An asparagine on a strand of SfaA, an S-fimbrial subunit from Gammaproteobacteria, sits at the center of this binding site. The starting design, a 67-residue minibinder, meets it with both its third strand and its helix. All structures and outcomes here are computed predictions of the interface, not laboratory measurements.

Target sequence: MKKLAIAVSLATVLGSVNLAQAVSTGTITFNGELTANTCDVSVNGQGANATVVLPTVGTNQLTAAGQTAGRTNFNMALTNCSGTLQTASAYFEAGSSVDLATGRLKNTTGTATLVALQLRDGSSASQAVIKVGNSSQRRDTTYLDVASGSAVLPYEVEYYANGLTTAGTVVSSVVYSIQYM

Starting binder: MIEIELEKKKDKDGNPVYYLLLRANGLESPMYVLDDGNDEHIIETLEQGIKVFLAVLKAKIEKEKKQ

Computed backbone of the complex, before any changes:
Amino acid sequence: MKKLAIAVSLATVLGSVNLAQAVSTGTITFNGELTANTCDVSVNGQGANATVVLPTVGTNQLTAAGQTAGRTNFNMALTNCSGTLQTASAYFEAGSSVDLATGRLKNTTGTATLVALQLRDGSSASQAVIKVGNSSQRRDTTYLDVASGSAVLPYEVEYYANGLTTAGTVVSSVVYSIQYM
Amino acid sequence: MIEIELEKKKDKDGNPVYYLLLRANGLESPMYVLDDGNDEHIIETLEQGIKVFLAVLKAKIEKEKKQ
């Protein structure tokens, strides 16, 4: 019980600038906490590593930037969650398959051109776009209740046109982690 | 008790969606499936969502029996 008082220790106030010094200096205090609490994860019943197959769609649905097609749900099963965890969400990590400027997944080894993959939050009616690799995912995502030890996190993936697409395959990947509150 | 609700409705932009809500034993799984006219894909997506939910529910029940 006394550990809560210690965790509220003041961040160092940087309100005093020492004007007599030759260079500007200051102190930044970092306060944090590590926890070992996690869930086991399975995506679409395939374990932690999964393949999600989108439907075949015609390029006539993807002729101009901003058009989307083939929206496909995928679900992450969380089980055996630690009893101290309250809520959870996926975090889709930056990486070589991620276009950080757009937050979409690149067609890395597929042959179709001017097509990307867009992720969405599947748990709400807004189905908000997920900016993959962007730290806004820590605040602007839906966290689902895992306090009972389990949850199902729903997400969506879709083709996204960057222009007039060409026929071919679309292949991409993303690394994810589970974030907790 | 296992409850399944399936309702055709519209999302915030007016697009037709299927809303699937699964509930059992304190587990709840809402899911929105876009009605893009590809009925086979819609059915497969609904089946996948149900399968994932049931797998989690089964694991939860098995864990509770060990207590």
């Amino acid at each position: 019980m006394k550990k809560l008082a210690i965790a509220v220790s003041l961040a160092t106030v940087l309100g005093s600038v020492n004007l007599a010094q030759a260079v500007s200096t200051g102190t930044i205090t970092f306060n944090g906490e590590l926890t070992a609490n996690t869930c086991d994860v399975s995506v679409n019943g395939q374990g932690a590593n999964a393949t999600v197959v989108l439907p075949t769609v015609g390029t006539n649905q993807l002729t101009a930037a901003g058009q989307t097609a083939g929206r496909t749900n995928f679900n992450m099963a969380l089980t055996n969650c630690s009893g101290t965890l309250q809520t959870a969400s996926a975090y889709f990590e930056a990486g070589s398959s991620v276009d950080l400027a757009t937050g979409r997944l690149k067609n890395t080894t597929g042959t179709a051109t001017l097509v990307a993959l867009q992720l969405r939050d599947g748990s709400s009616a807004s189905q908000a776009v997920i900016k993959v690799g962007n730290s806004s995912q820590r605040r602007d995502t839906t966290y689902l209740d895992v306090a009972s030890g389990s949850a199902v996190l729903p997400y969506e993936v879709e083709y996204y046109a960057n222009g007039l697409t060409t026929a071919g395959t679309v292949v991409s990947s993303v690394v994810y982690s589970i974030q907790y509150m | 008790m296992i409850e399944i609700e399936l309702e055709k409705k519209k999302d915030k932009d007016g697009n037709p969606v299927y809303y699937l809500l699964l509930r059992a034993n304190g587990l709840e799984s809402p899911m929105y499936v876009l009605d893009d006219g590809n009925d086979e894909h819609i059915i497969e997506t609904l089946e996948q969502g149900i399968k994932v939910f049931l797998a989690v529910l089964k694991a939860k029940i098995e864990k509770e029996k060990k207590q």

That asparagine is the target's N73. Every mutation is in the binder, and each mutant is compared with the parent sequence, the best design up to that point.

## Positions 32 and 60

What does Y32->W + K60->H do? Predicted affinity is essentially unchanged, so the parent sequence stays. On the strand, tryptophan keeps the backbone hydrogen bond to target N73 but loses contact with S123. On the helix, histidine trades a bond to the target's S148 backbone for one to S150.

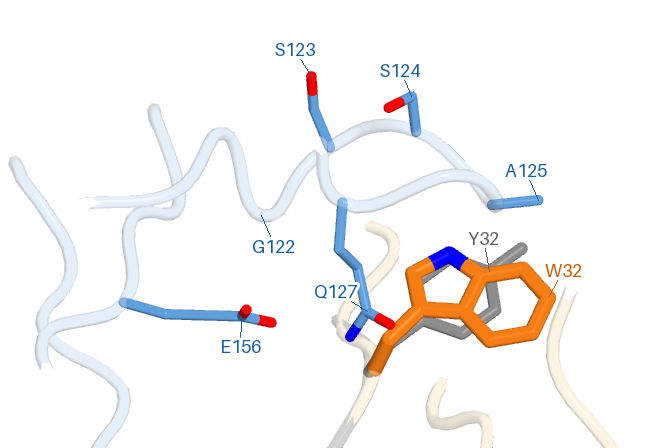
Y32->W beside target S123, A125 and Q127, with the old side chain gray, the new one orange and the target blue. Dashes in these pictures mark polar contacts in a single prediction; the text goes by what most predictions agree on, which may be fewer bonds.

## Positions 12 and 59

How does K12->E + A59->Q fare? It outperforms in silico and becomes the parent sequence. The loop glutamate touches target A125 as well as S126, and neighboring D11 gains a hydrogen bond to target Q127. On the helix, glutamine packs against target T79, which alanine hardly reaches. Either mutation could be responsible.

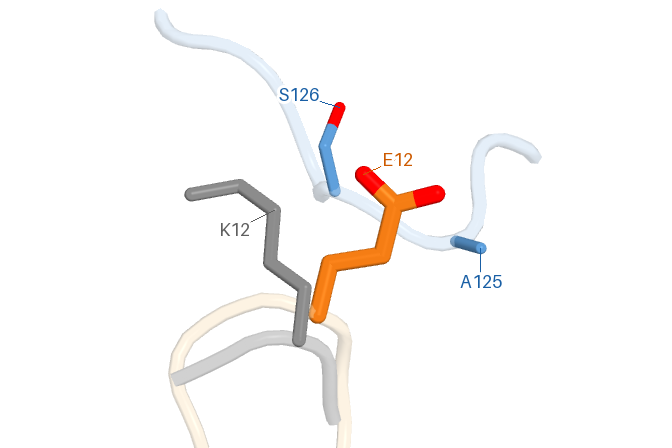
K12->E near target A125 and S126.

## Position 34

Can L34->M improve the strand? Predicted affinity falls, and leucine stays. Both side chains rest against target R71, but the mutant loses the binder loop's contacts with target A125 and Q127. Branched leucine may hold this region steadier than flexible methionine.

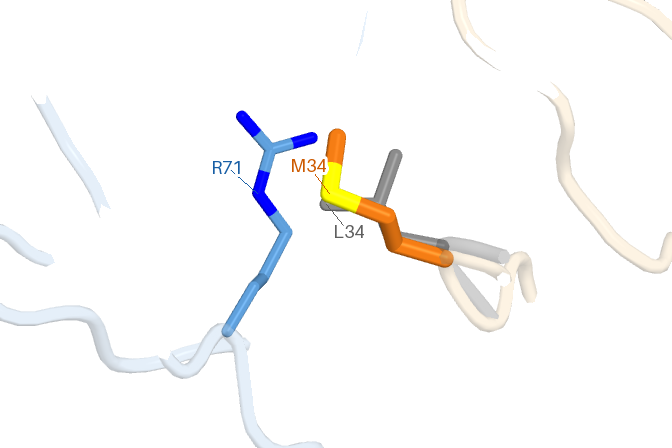
L34->M beside target R71.

## Position 29

What comes of S29->L? The mutation is computed to be favorable and is carried forward. Serine touches only target V152, whereas leucine also reaches N75 and P154. Covering the nonpolar valine and proline plausibly outweighs the contacts lost at binder D11 and Y32.

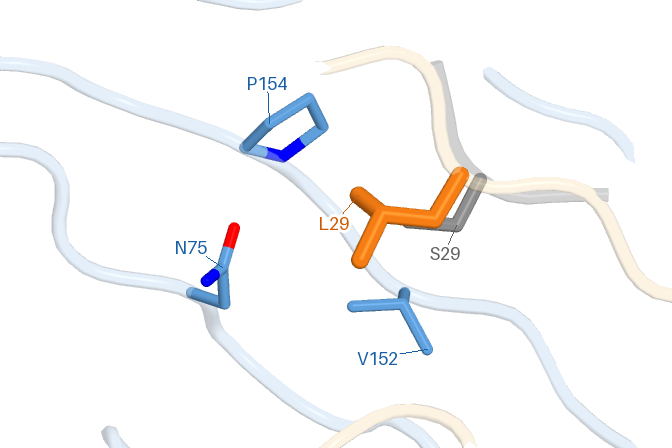
S29->L with target N75, V152 and P154.

## Positions 31 and 60

Does M31->N + K60->S help? It brings a large predicted loss and is dropped. The strand asparagine bonds to target N75 but gives up methionine's packing against N73. Serine, probably too short, loses lysine's hydrogen bonds to target S148. Their shares of the loss cannot be separated.

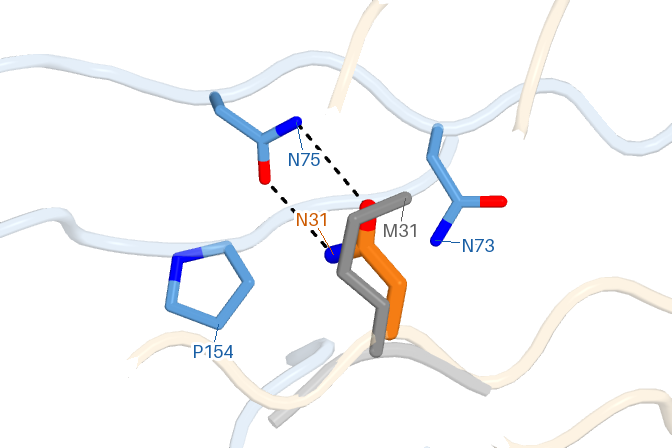
M31->N near target N73, N75 and P154.

## Positions 32 and 45

What about Y32->F + T45->N? Predicted affinity rises, and both mutations join the parent sequence. Phenylalanine keeps the bond to target N73, adds packing on S123 and S124, and pairs its backbone with that of G122. On the helix, asparagine adds a hydrogen bond to the N73 backbone, where threonine only packs. The credit could belong to either.

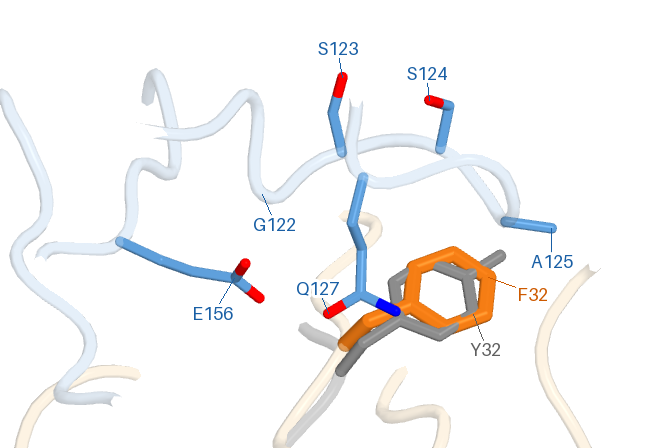
Y32->F beside the target's G122 to A125 stretch and Q127.

## Positions 32 and 59

How does F32->L + Q59->R compare? It underperforms in silico and is not kept. Leucine retains target N73 and Q127 but lets go of G122 through A125. Arginine bonds to target T79, replacing glutamine's packing there and its bond to N80. This mutant alone cannot apportion the loss.

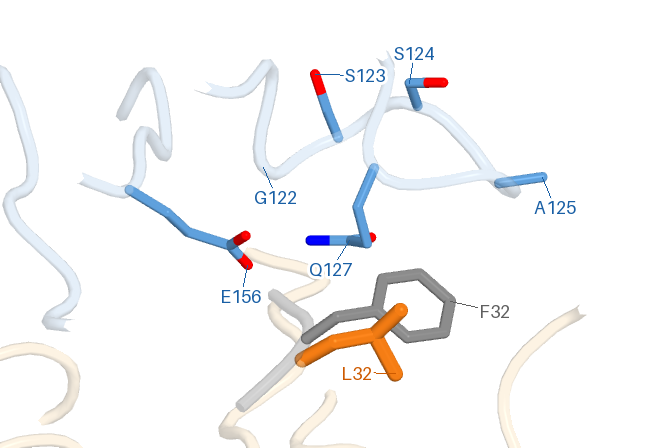
F32->L with target G122, S124, A125 and Q127.

## Position 49

What happens with G49->Q? It is expected to reduce affinity sharply, so glycine remains. This helix position barely meets target N75, and glutamine adds a hydrogen bond there and packing on N73. Yet binder V52 loses target V152, suggesting that the extra bulk disturbs a close fit.

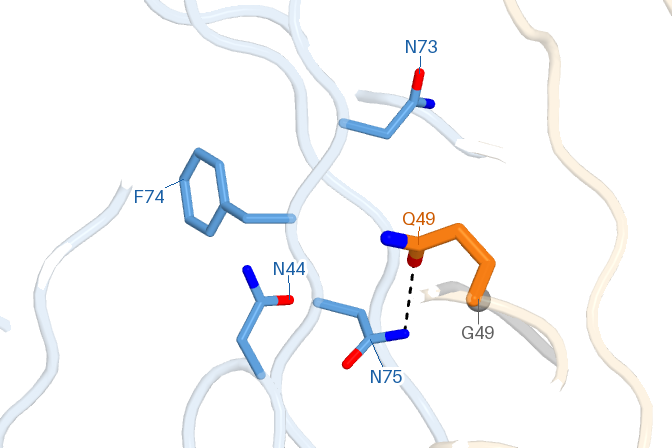
G49->Q facing target N73 and N75.

## Position 32

What does F32->L do by itself? Predicted affinity falls, and phenylalanine stays. Contact with target G122 through A125 again disappears, along with the binder loop's hydrogen bonds to A125 and Q127. A flat ring seems to suit this target loop better than a branched chain, consistent with tyrosine and tryptophan also reaching A125.

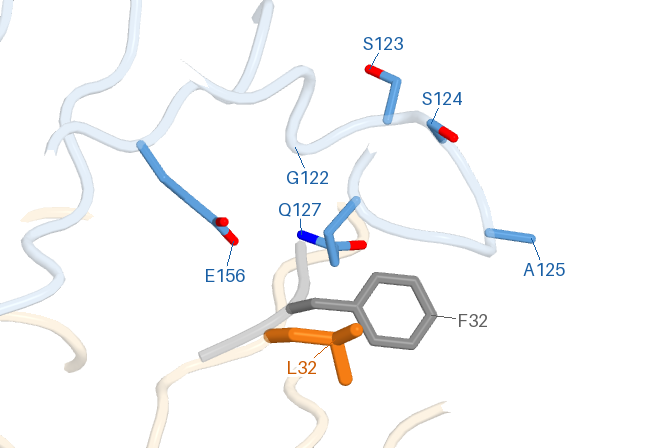
F32->L alone, beside target S123, S124, A125 and Q127.

## Position 56

How is V56->Q received? It is computed to be strongly unfavorable and is discarded. On the helix, valine nestles among target A77, T79 and V152. Glutamine bonds to the target backbone at L78 and A151, but both it and binder Q59 lose their packing on T79. This largely nonpolar patch apparently prefers a compact hydrophobic partner.

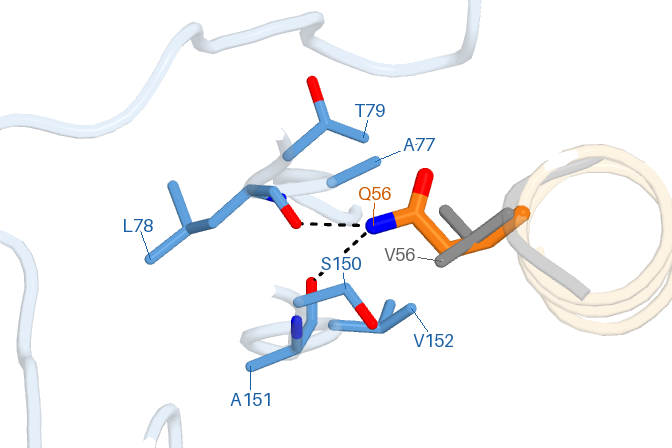
V56->Q among target A77, L78, T79, A151 and V152.

## Position 41

Does H41->K make a difference? Predicted affinity holds about level, and the parent sequence keeps histidine. From the helix, lysine still packs on target P55 and T72. It loses G70 and swaps the T72 hydrogen bond for one to the V53 backbone, seemingly an even trade.

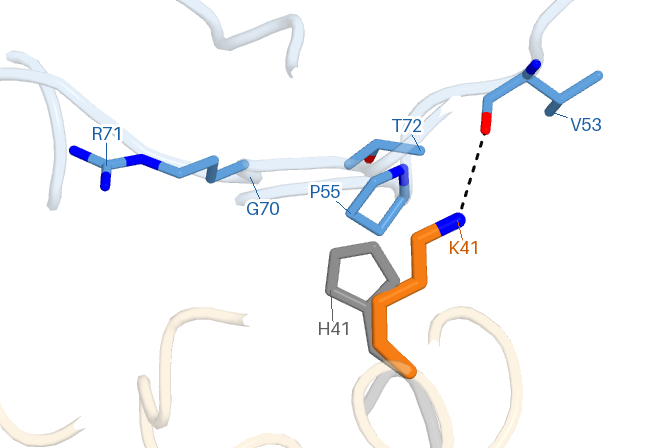
H41->K near target V53, P55, G70 and T72.

## Position 30

What follows from P30->K? The result is a predicted gain, and lysine is adopted. Neither residue does more than graze the target, so direct contacts do not explain it. Removing proline may relax the strand. Elsewhere, binder Q48 gains a bond to the target's N73 backbone, while D11, E12 and M31 lose contacts.

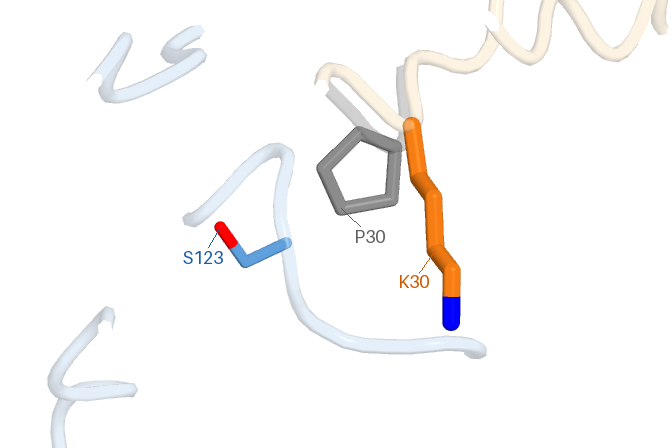
P30->K near target S123.

## Position 48

Where does Q48->F lead? Predicted affinity falls steeply, so glutamine stays. From the helix, it hydrogen bonds to target N44, N75 and the N73 backbone. Phenylalanine's ring cannot make these bonds and only brushes N75, probably leaving the asparagines short of a polar partner.

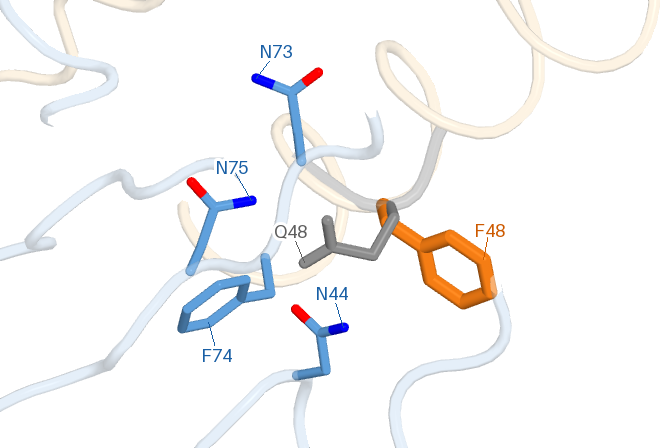
Q48->F facing target N44, N73 and N75.

## Positions 45 and 48

How does N45->R + Q48->K perform? It badly underperforms in silico and is set aside. Arginine packs on target N73 without asparagine's hydrogen bond, lysine scarcely reaches N75, and binder H41 loses target G70 and T72. Long, positive side chains seem poor substitutes for these amides, though neither mutation is tested alone.

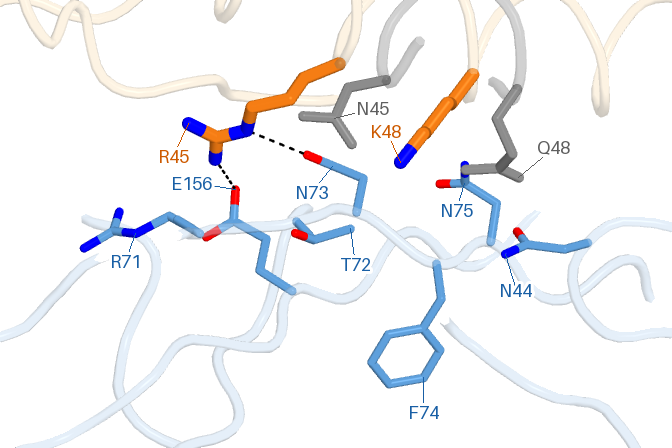
N45->R + Q48->K near target N44, T72, N73 and N75.

## Position 41

What is the effect of H41->Y? It is expected to reduce affinity, and histidine remains. Tyrosine keeps target P55 and T72, hydrogen bond included, and adds a bond to the V53 backbone. It loses G70, but so does lysine at no evident cost. Binder V52 also slips off target A77, though the contacts give no clear explanation.

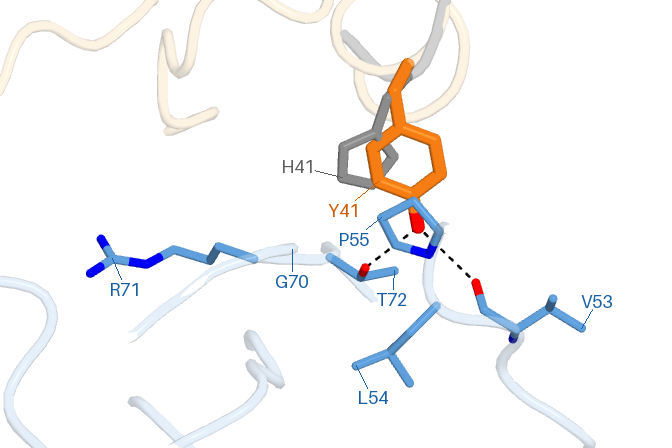
H41->Y with target V53, P55, G70 and T72.

## Positions 34 and 48

And L34->D + Q48->T? The pair gives a large predicted loss and is not carried forward. Aspartate makes no lasting contact with target R71 despite their opposite charges. Threonine touches target N44 but lacks glutamine's hydrogen bonds. New contacts from binder K9 and Y19 to target Q127 evidently do not compensate, and either mutation may be at fault.

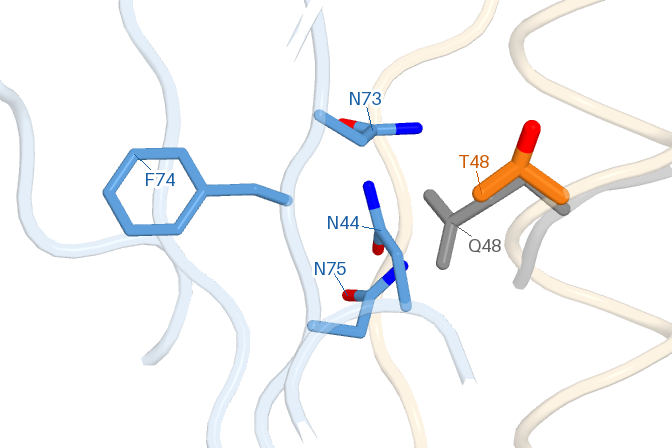
Q48->T facing target N44, N73 and N75.

## What the target asks of a binder

The best design overall carries K12->E + S29->L + P30->K + Y32->F + T45->N + A59->Q. It far outperforms the starting design in silico, with a confidently predicted interface.

Final binder: MIEIELEKKKDEDGNPVYYLLLRANGLELKMFVLDDGNDEHIIENLEQGIKVFLAVLKQKIEKEKKQ

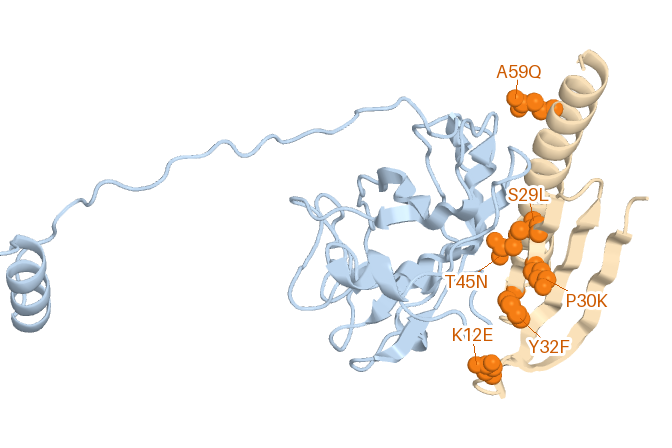
The final complex, with the target pale blue, the binder pale orange and the side chains changed from the start as orange spheres.

The predictions favor neutral amides against the target's asparagines: binder Q48 bonding to N44, N73 and N75, and probably N45 beside it. They favor hydrophobic side chains nearby, with binder L29 on target V152 and P154, V56 on A77, T79 and V152, and L34 on R71. Position 32 suits an aromatic ring against target A125 and Q127, while its backbone bonds to N73. Position 41 accepts histidine or lysine, and position 30 prefers lysine to proline. Binder E12, M31, Q59 and K60 also contact the target, but their individual worth is untested.

The predictions argue against replacing Q48, and against methionine at 34, leucine at 32 and tyrosine at 41. They strongly disfavor glutamine in place of G49 or V56, where new hydrogen bonds come at the expense of close packing.